Antibody Fv variants against a DUF1508 domain-containing protein

The target is a DUF1508 domain-containing protein from Bacillales: MEGNIQVNGKHYQCECTYDGDSQYNVQVRNGKNVVANYKISAGSEGEVLESAQAHFAADVELGNVKG

The starting Fv, with its heavy and light chains each numbered sequentially, is: VH: EVQLVESGGGLVQPGGSLRLSCAASGFTFRYASMNWVRQAPGKGLEWVGEISNIFDKYTTHYAESVKGRFTISRDDSKNSLYLQMNSLKTEDTAVYYCARALNRYNSSGSYTTIFGPWGQGTTVTVSS VL: DIVMTQTPLSLSVTPGQPASISCKSSQSVLDSDGNIDLNWVLQKPGQSPQRLIYEASKRFSGVPDRFSGSGSGTDFTLKISRVEAEDVGVYYCMQTLKGTTFGQGTKLEIK

Predicted complex (target, then binder):
Amino acid sequence: MEGNIQVNGKHYQCECTYDGDSQYNVQVRNGKNVVANYKISAGSEGEVLESAQAHFAADVELGNVKG
Amino acid sequence: EVQLVESGGGLVQPGGSLRLSCAASGFTFRYASMNWVRQAPGKGLEWVGEISNIFDKYTTHYAESVKGRFTISRDDSKNSLYLQMNSLKTEDTAVYYCARALNRYNSSGSYTTIFGPWGQGTTVTVSS
Amino acid sequence: DIVMTQTPLSLSVTPGQPASISCKSSQSVLDSDGNIDLNWVLQKPGQSPQRLIYEASKRFSGVPDRFSGSGSGTDFTLKISRVEAEDVGVYYCMQTLKGTTFGQGTKLEIK
Repeated sequence: MEGNIQVNGKHYQCECTYDGDSQYNVQVRNGKNVVANYKISAGSEGEVLESAQAHFAADVELGNVKG
Repeated sequence: EVQLVESGGGLVQPGGSLRLSCAASGFTFRYASMNWVRQAPGKGLEWVGEISNIFDKYTTHYAESVKGRFTISRDDSKNSLYLQMNSLKTEDTAVYYCARALNRYNSSGSYTTIFGPWGQGTTVTVSS
Repeated sequence: DIVMTQTPLSLSVTPGQPASISCKSSQSVLDSDGNIDLNWVLQKPGQSPQRLIYEASKRFSGVPDRFSGSGSGTDFTLKISRVEAEDVGVYYCMQTLKGTTFGQGTKLEIK
């Protein structure tokens, strides 16, 4: 599943792969570049994207990723 | 910028009740776990309790010293955190701070807690 | 509960000299993946607490690089390479692995 998240007005593509047991692997991309990877527990793919947005926003605030 | 502003402090008699509020801005409130921390006059910081974010289903946890007397709640539509304090005791006299906590996740699915920023505090005095 | 113990409880430092504060936890504050749930907080006189260090060693934005954190497991240290007058206040370590608990605080003064 692919989706989109937004942090500080910038859009990022997300590739979400279900890994069983309500776990998703989420890859956040800026164009061709992978800028973050997360493992997220969620009940649905919609919840996964919102959770990924929250995780990425925290990393951007901390300066851990290029935002 | 992230801002947290506490209000509702005051003078109350032992056995009384008081409700504190914390108004938040500058971040997506529902993504954050929120905490109350207090500081008695001349003393160190003491954690009071927390309410988790939308992803952790808004669960609450309390310090043993306040369990059963204090209730933490939140209203994400108003970007607000609340502390209902009942059966107040003189030892509850303190400055009460709200503080934001975010989870920083890694690729393995575990996380650490990123604590802060803090509000400016609101003073509760429990005295006869 | 995880008890956090700071030493010293009070520290008086000549400006420009280094300072070191120890924080020991009663249990490991590492999660199963080795992540460190340790933060350092400063409360300047008359102010609310402000965040300094997360994950034992990482500075928040705006924190001067004269502040450094280190340690693992149960033993942690905050160092200030050259103390300045604006560094006065009470320093707290805190763990967030199991609930939240603070150290007693270390008061830093200029002499």

All structures and outcomes here are predictions from a model, and none has been tested by experiment.

The first step is heavy Arg100Lys in CDR-H3, where the arginine forms a salt bridge with target Glu61. Should it be adopted, the target is predicted to be held about equally tightly. Lysine keeps the bridge, and heavy Leu102 gains contact with target Glu61 and Leu62. Either positive side chain seems to serve, and the starting design remains the baseline.

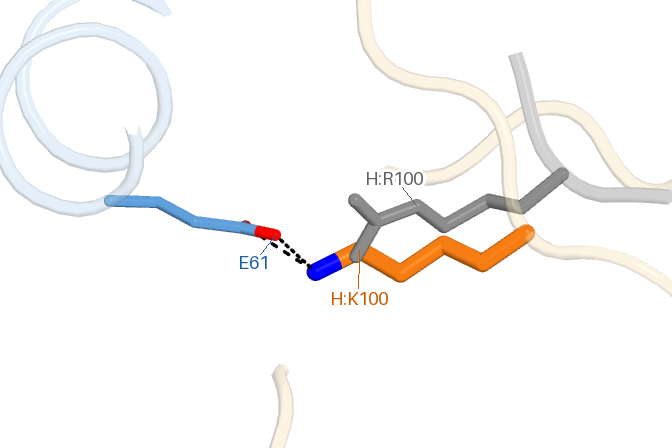
Heavy Arg100Lys beside target Glu61, with the old side chain in gray, the new one in orange and the target in blue. In every panel, a dashed line is a polar contact in that particular model; a bond that most other predictions lack is treated as absent in the text.

Heavy Tyr31Trp replaces a CDR-H1 tyrosine that rests on target Glu50 and Ala54 and hydrogen-bonds to Gln53. The change greatly helps predicted binding. Tryptophan hydrogen-bonds to target Glu50 and covers Glu50, Gln53, Ala54 and Ala57, while heavy Lys57 gains a salt bridge to target Glu47. The broader ring probably fills the space above the helix's small alanines. This variant becomes the baseline.

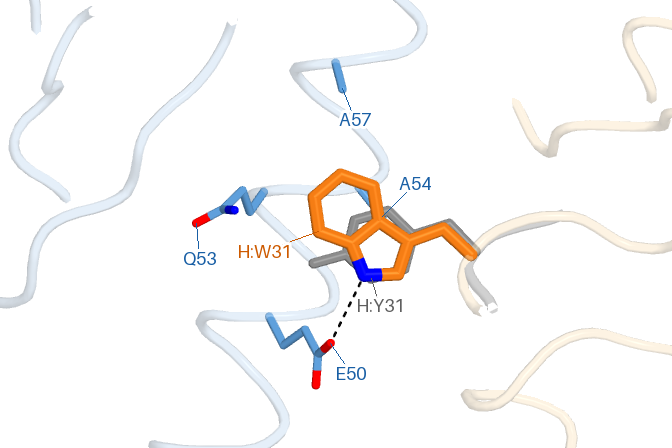
Heavy Tyr31Trp with target Glu50, Gln53, Ala54 and Ala57.

Heavy Trp31Val puts a small branched side chain in place of the ring lying along that helix. On this prediction, it would make binding far weaker. The model finds no reliable pose, so new contacts cannot be described, but valine is presumably too short to cover the patch.

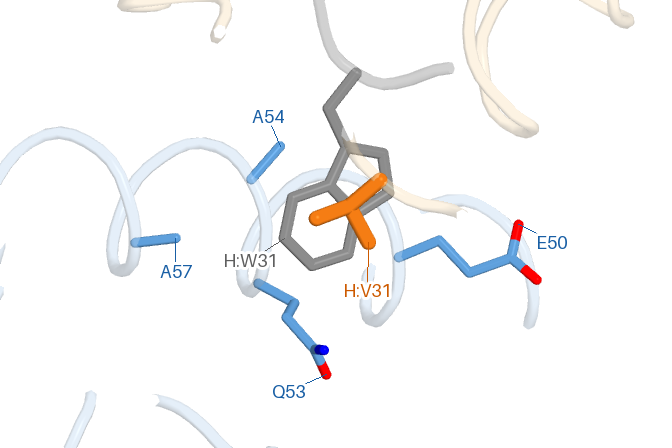
Heavy Trp31Val with target Glu50, Gln53, Ala54 and Ala57.

Heavy Trp31Ser swaps the same ring, with its hydrogen bond to target Glu50, for a small polar group. The computed verdict is strongly destabilizing for binding. The arrangement of the complex is again uncertain, and a hydroxyl probably cannot make up for the lost packing surface.

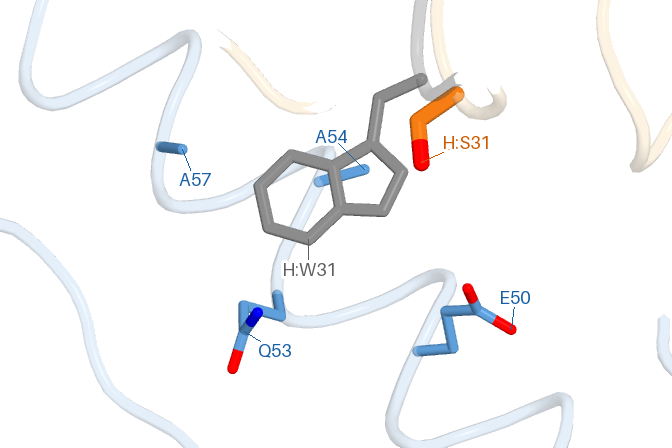
Heavy Trp31Ser with target Glu50, Gln53, Ala54 and Ala57.

Heavy Phe55His alters a CDR-H2 ring that sits against target Glu50, Ser51 and Ala54. With this change, the binder is expected to hold the target more loosely. Histidine only grazes those residues, and the bridge from heavy Lys57 to target Glu47 is lost, although heavy Arg104 gains contact with target Leu62. The smaller, more polar ring seems to fit less snugly.

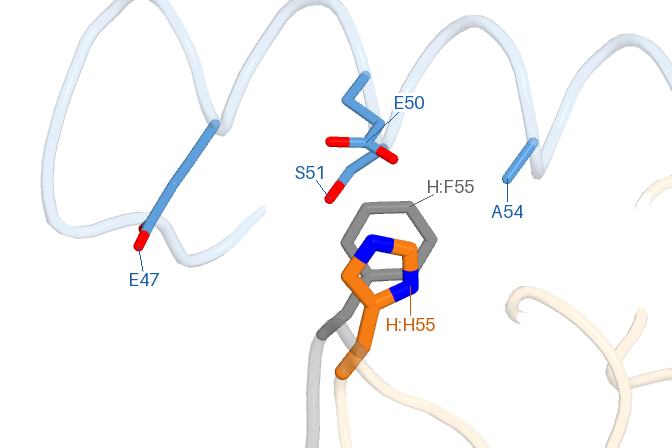
Heavy Phe55His with target Glu47, Glu50, Ser51 and Ala54.

Heavy Phe55Lys + Arg100Asn removes both that ring's packing and the arginine's salt bridge to target Glu61. For the modelled complex, this variant sharply reduces affinity. No dependable pose emerges. Losing either the nonpolar surface or the charge pair could be responsible, and this step cannot separate them.

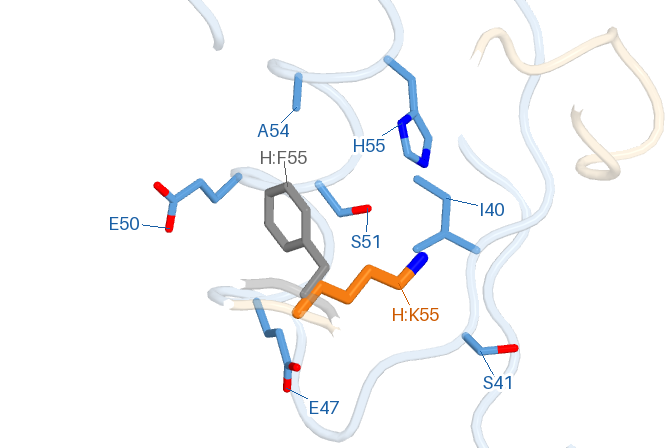
Heavy Phe55Lys, laid onto the earlier design's pose, near target residues including Glu50, Ser51 and Ala54.

Heavy Trp31Val + Tyr105Asp replaces the tryptophan on the target helix and a CDR-H3 tyrosine that leans on target His55. Should the pair be adopted, the target is expected to be held far more weakly. The model cannot place the binder with confidence. Trp31Val is very damaging alone, so little can be concluded about the aspartate.

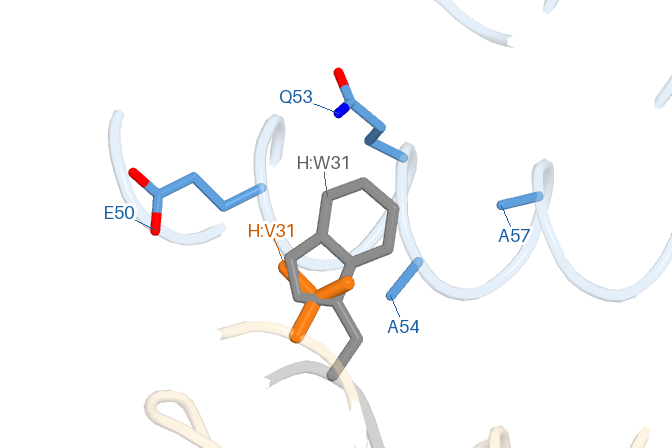
Heavy Trp31Val from the paired change, with target Glu50, Gln53, Ala54 and Ala57.

Heavy Tyr105Phe takes only the hydroxyl off the ring touching target His55. The change is roughly neutral for predicted binding. Phenylalanine keeps the contact, and heavy Asn103 gains a backbone hydrogen bond to the same histidine. The hydroxyl appears dispensable, though the baseline keeps its tyrosine.

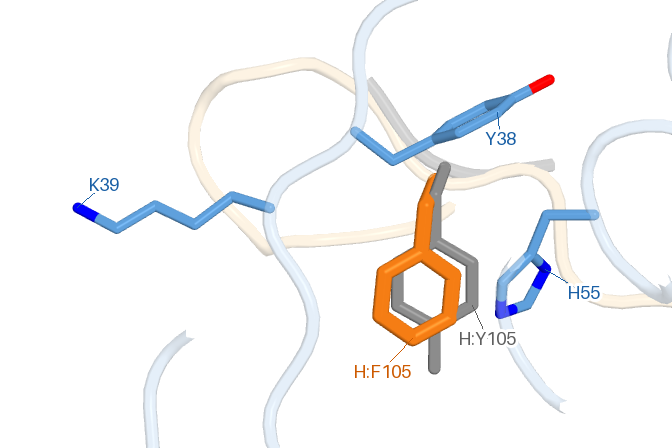
Heavy Tyr105Phe with target Tyr38, Lys39 and His55.

Light Asp37Asn neutralizes a CDR-L1 residue that has no lasting contact with the target. On this prediction, it would make binding stronger. Asparagine makes no steady contact either, while heavy Arg104 settles against target Leu62. The contacts do not clearly explain the gain, though shedding a negative charge may suit the acidic target helix. The change joins heavy Tyr31Trp in the baseline.

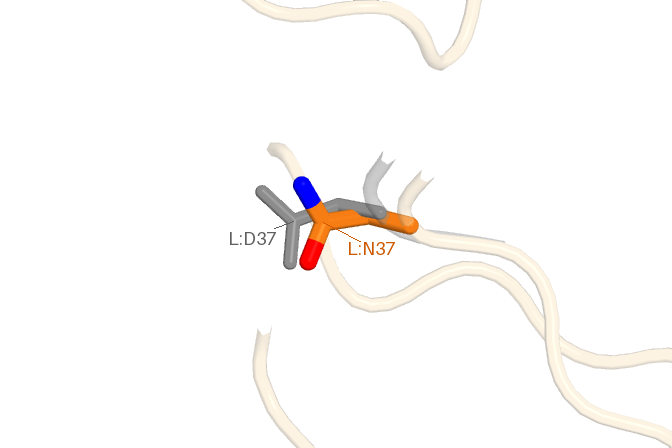
Light Asp37Asn, with no target residue near enough to be drawn.

Heavy Gly109Tyr adds a large ring where CDR-H3 only brushes target Lys39. The computed verdict is about neutral for binding. Tyrosine hydrogen-bonds to target Asp19 and lies against Gln23, Lys39 and Ile40, but heavy Ser107 loses contact with target Asn37. That loss, or reduced loop flexibility, may offset the new contacts. Glycine stays in the baseline.

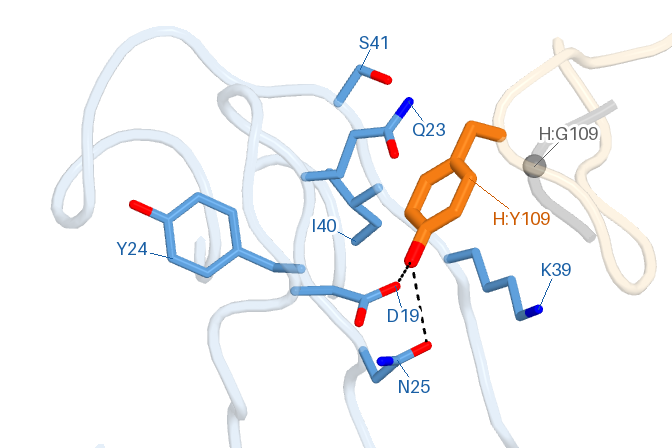
Heavy Gly109Tyr among target residues including Asp19, Gln23, Lys39 and Ile40.

Heavy Phe55His is tried on the baseline that now carries light Asn37, again replacing the ring on target Glu50, Ser51 and Ala54. Here the binder is predicted to hold the target far more loosely. Histidine merely skims target Glu47 and Ser51, and heavy Trp31 loses contact with target Ala57. Phenylalanine may therefore also help to seat the tryptophan.

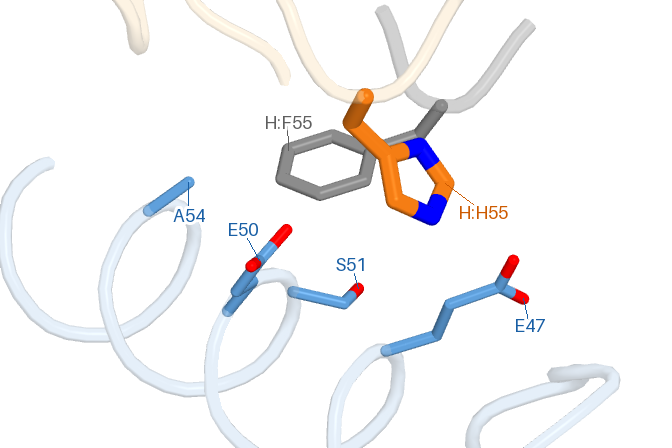
Heavy Phe55His beside target Glu47, Glu50, Ser51 and Ala54.

Heavy Trp31Tyr + Ser110Tyr changes the tryptophan spanning target Glu50 to Ala57, along with a CDR-H3 serine that has no stable target contact. In the modelled complex, the pair greatly reduces affinity. Heavy Tyr31 hydrogen-bonds to target Glu50 and Gln53 but misses Ala57, and heavy Tyr110 finds no steady partner. Heavy Tyr105 gains contact with target Ile40, while heavy Ser107 leaves target Asn37. The earlier gain from Tyr31Trp points to its reversal as the likely cause, although Ser110Tyr is not tested alone.

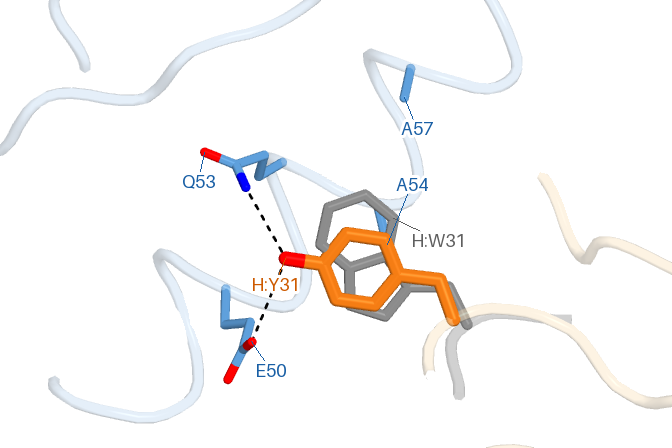
Heavy Trp31Tyr with target Glu50, Gln53, Ala54 and Ala57.

Heavy Trp31Thr shortens the side chain covering target Glu50, Gln53, Ala54 and Ala57. Should it be adopted, the target is predicted to be held far more weakly. Threonine reaches only Ala54 of that patch, and heavy Ile114 loses contact with target Leu62. This again suggests a need for broad coverage of the helix.

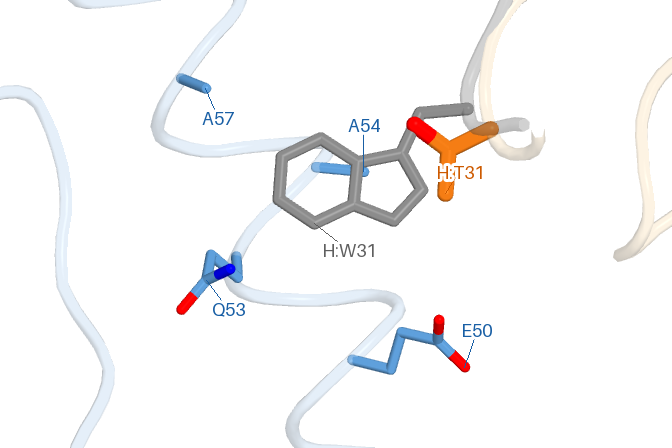
Heavy Trp31Thr with target Glu50, Gln53, Ala54 and Ala57.

Heavy Arg104Tyr replaces a CDR-H3 arginine that forms a salt bridge with target Asp59 and rests on Leu62. The change hurts predicted binding. Tyrosine lies against target Ala58, Asp59 and Leu62 without the charge pair, and heavy Ser107 loses contact with target Asn37. The cost could come from fitting a rigid, bulky ring where a flexible chain sits in the baseline.

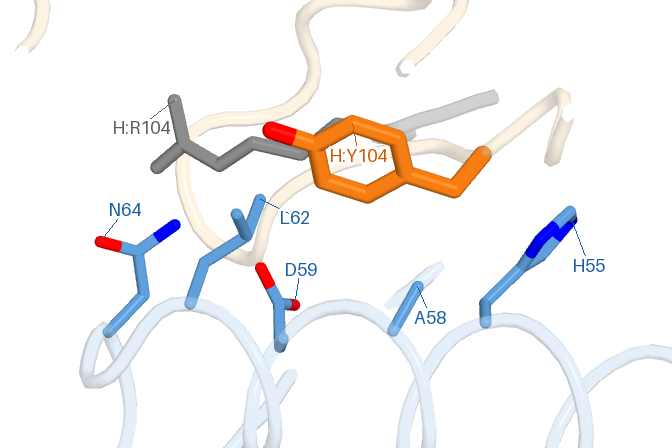
Heavy Arg104Tyr with target His55, Ala58, Asp59, Leu62 and Asn64.

Heavy Tyr105Thr + Ser108Glu changes the ring on target His55 and a serine in faint contact with target Lys39. On this prediction, the pair would make binding little different. Threonine touches target Tyr38 and His55, while glutamate stays peripheral. Backbone hydrogen bonds link heavy Asn103, Asn106 and Ser107 to target His55, Lys39 and Asn37 respectively, but heavy Arg104 lifts off target Leu62. The gains and losses may cancel, and neither change is kept.

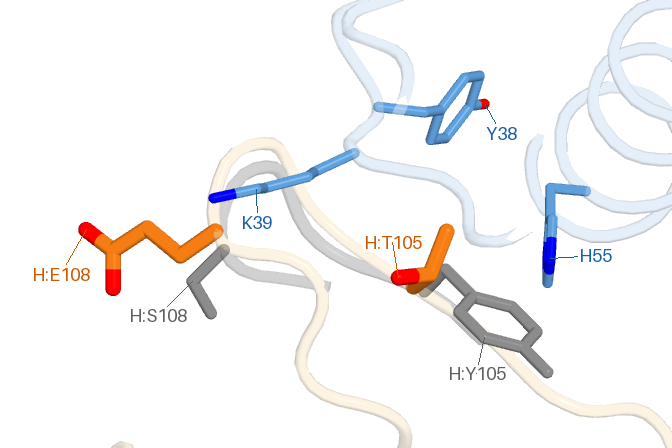
Heavy Tyr105Thr + Ser108Glu with target Tyr38, Lys39 and His55.

Heavy Arg104Leu puts an aliphatic side chain in place of the arginine that pairs with target Asp59 and touches Leu62. This binder is expected to hold the target much as the baseline does. Leucine contacts target Ala58, Asp59 and Leu62, and heavy Tyr105 gains contact with target Tyr38. The salt bridge thus seems replaceable by well-fitting nonpolar packing, which suggests that tyrosine's difficulty here is its shape. The baseline keeps arginine.

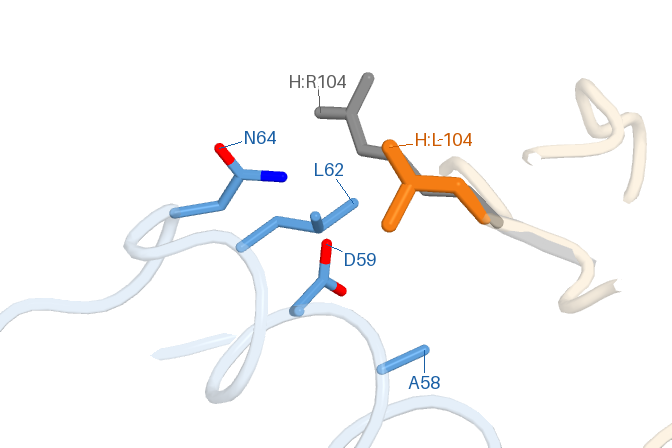
Heavy Arg104Leu with target Ala58, Asp59, Leu62 and Asn64.

Heavy Asp56Leu + Asn106Gly alters a CDR-H2 aspartate with no persistent target contact and a CDR-H3 asparagine that skims target Asn37, Tyr38 and Lys39. For the modelled complex, this variant enhances affinity. Leucine also lacks a steady partner, while glycine forms a backbone-to-backbone hydrogen bond with target Lys39. Glycine may let the loop lie closer to the target strand, and removing the aspartate may ease repulsion from the acidic helix. Neither can be credited alone, and both enter the baseline.

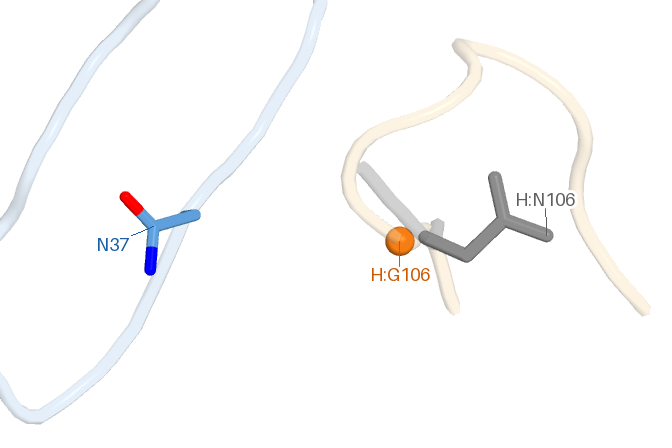
Heavy Asn106Gly with target Asn37.

Heavy Trp31Ile places a branched hydrophobic residue where the ring covers target Glu50, Gln53, Ala54 and Ala57. For the binder in complex with the target, the change is computed to cut affinity steeply. No trustworthy pose results. Hydrophobicity alone apparently cannot replace the tryptophan's broad, flat surface.

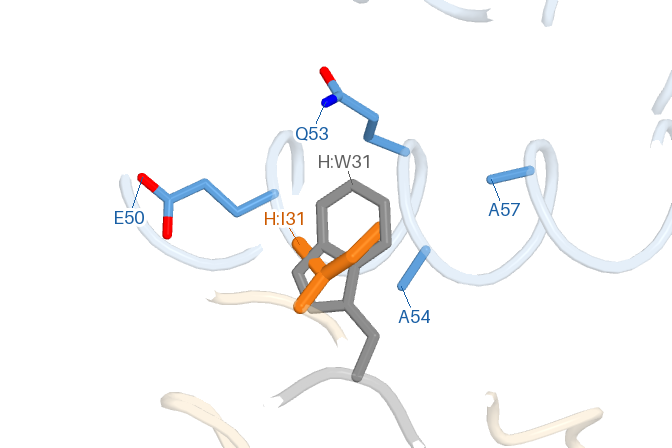
Heavy Trp31Ile with target Glu50, Gln53, Ala54 and Ala57.

The best design overall carries heavy Tyr31Trp + Asp56Leu + Asn106Gly and light Asp37Asn. Its interface is modelled with confidence, and it is predicted to bind far better than the start. Its sequence is: VH: EVQLVESGGGLVQPGGSLRLSCAASGFTFRWASMNWVRQAPGKGLEWVGEISNIFLKYTTHYAESVKGRFTISRDDSKNSLYLQMNSLKTEDTAVYYCARALNRYGSSGSYTTIFGPWGQGTTVTVSS VL: DIVMTQTPLSLSVTPGQPASISCKSSQSVLDSDGNINLNWVLQKPGQSPQRLIYEASKRFSGVPDRFSGSGSGTDFTLKISRVEAEDVGVYYCMQTLKGTTFGQGTKLEIK

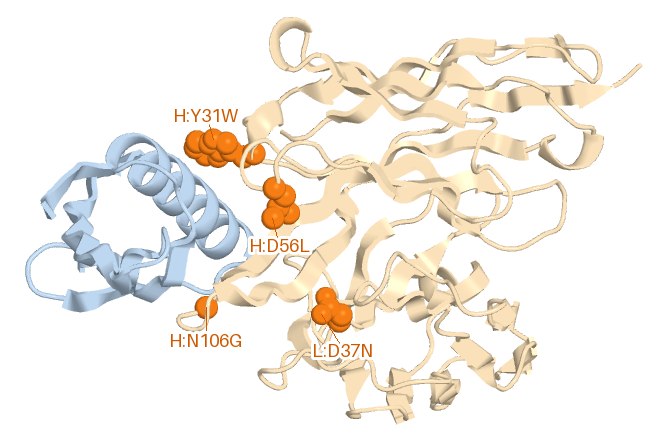
The whole final complex, with the target in pale blue, the binder in pale orange and side chains that differ from the start as orange spheres.

Against this target, the predictions favor aromatic packing on the helix, with heavy Trp31 over target Glu50, Gln53, Ala54 and Ala57, and heavy Phe55 over target Glu50, Ser51 and Ala54. Positive side chains meet the helix's acids: heavy Arg30 pairs with target Glu50, heavy Arg104 with target Asp59, and heavy Arg100 and light Arg51 with target Glu61. Heavy Ile114, light Tyr54 and light Phe60 provide nonpolar surface around target Leu62. Heavy Tyr105, Gly106 and Ser107 follow the target strand from Asn37 to Lys39.

The predictions tolerate lysine at heavy 100, leucine at heavy 104 and phenylalanine at heavy 105. They favor neutral asparagine at light 37, and leucine at heavy 56 together with glycine at heavy 106. They argue against smaller residues at heavy 31, histidine at heavy 55 and tyrosine at heavy 104. Extra contacts alone, as with tyrosine at heavy 109, need not improve predicted binding.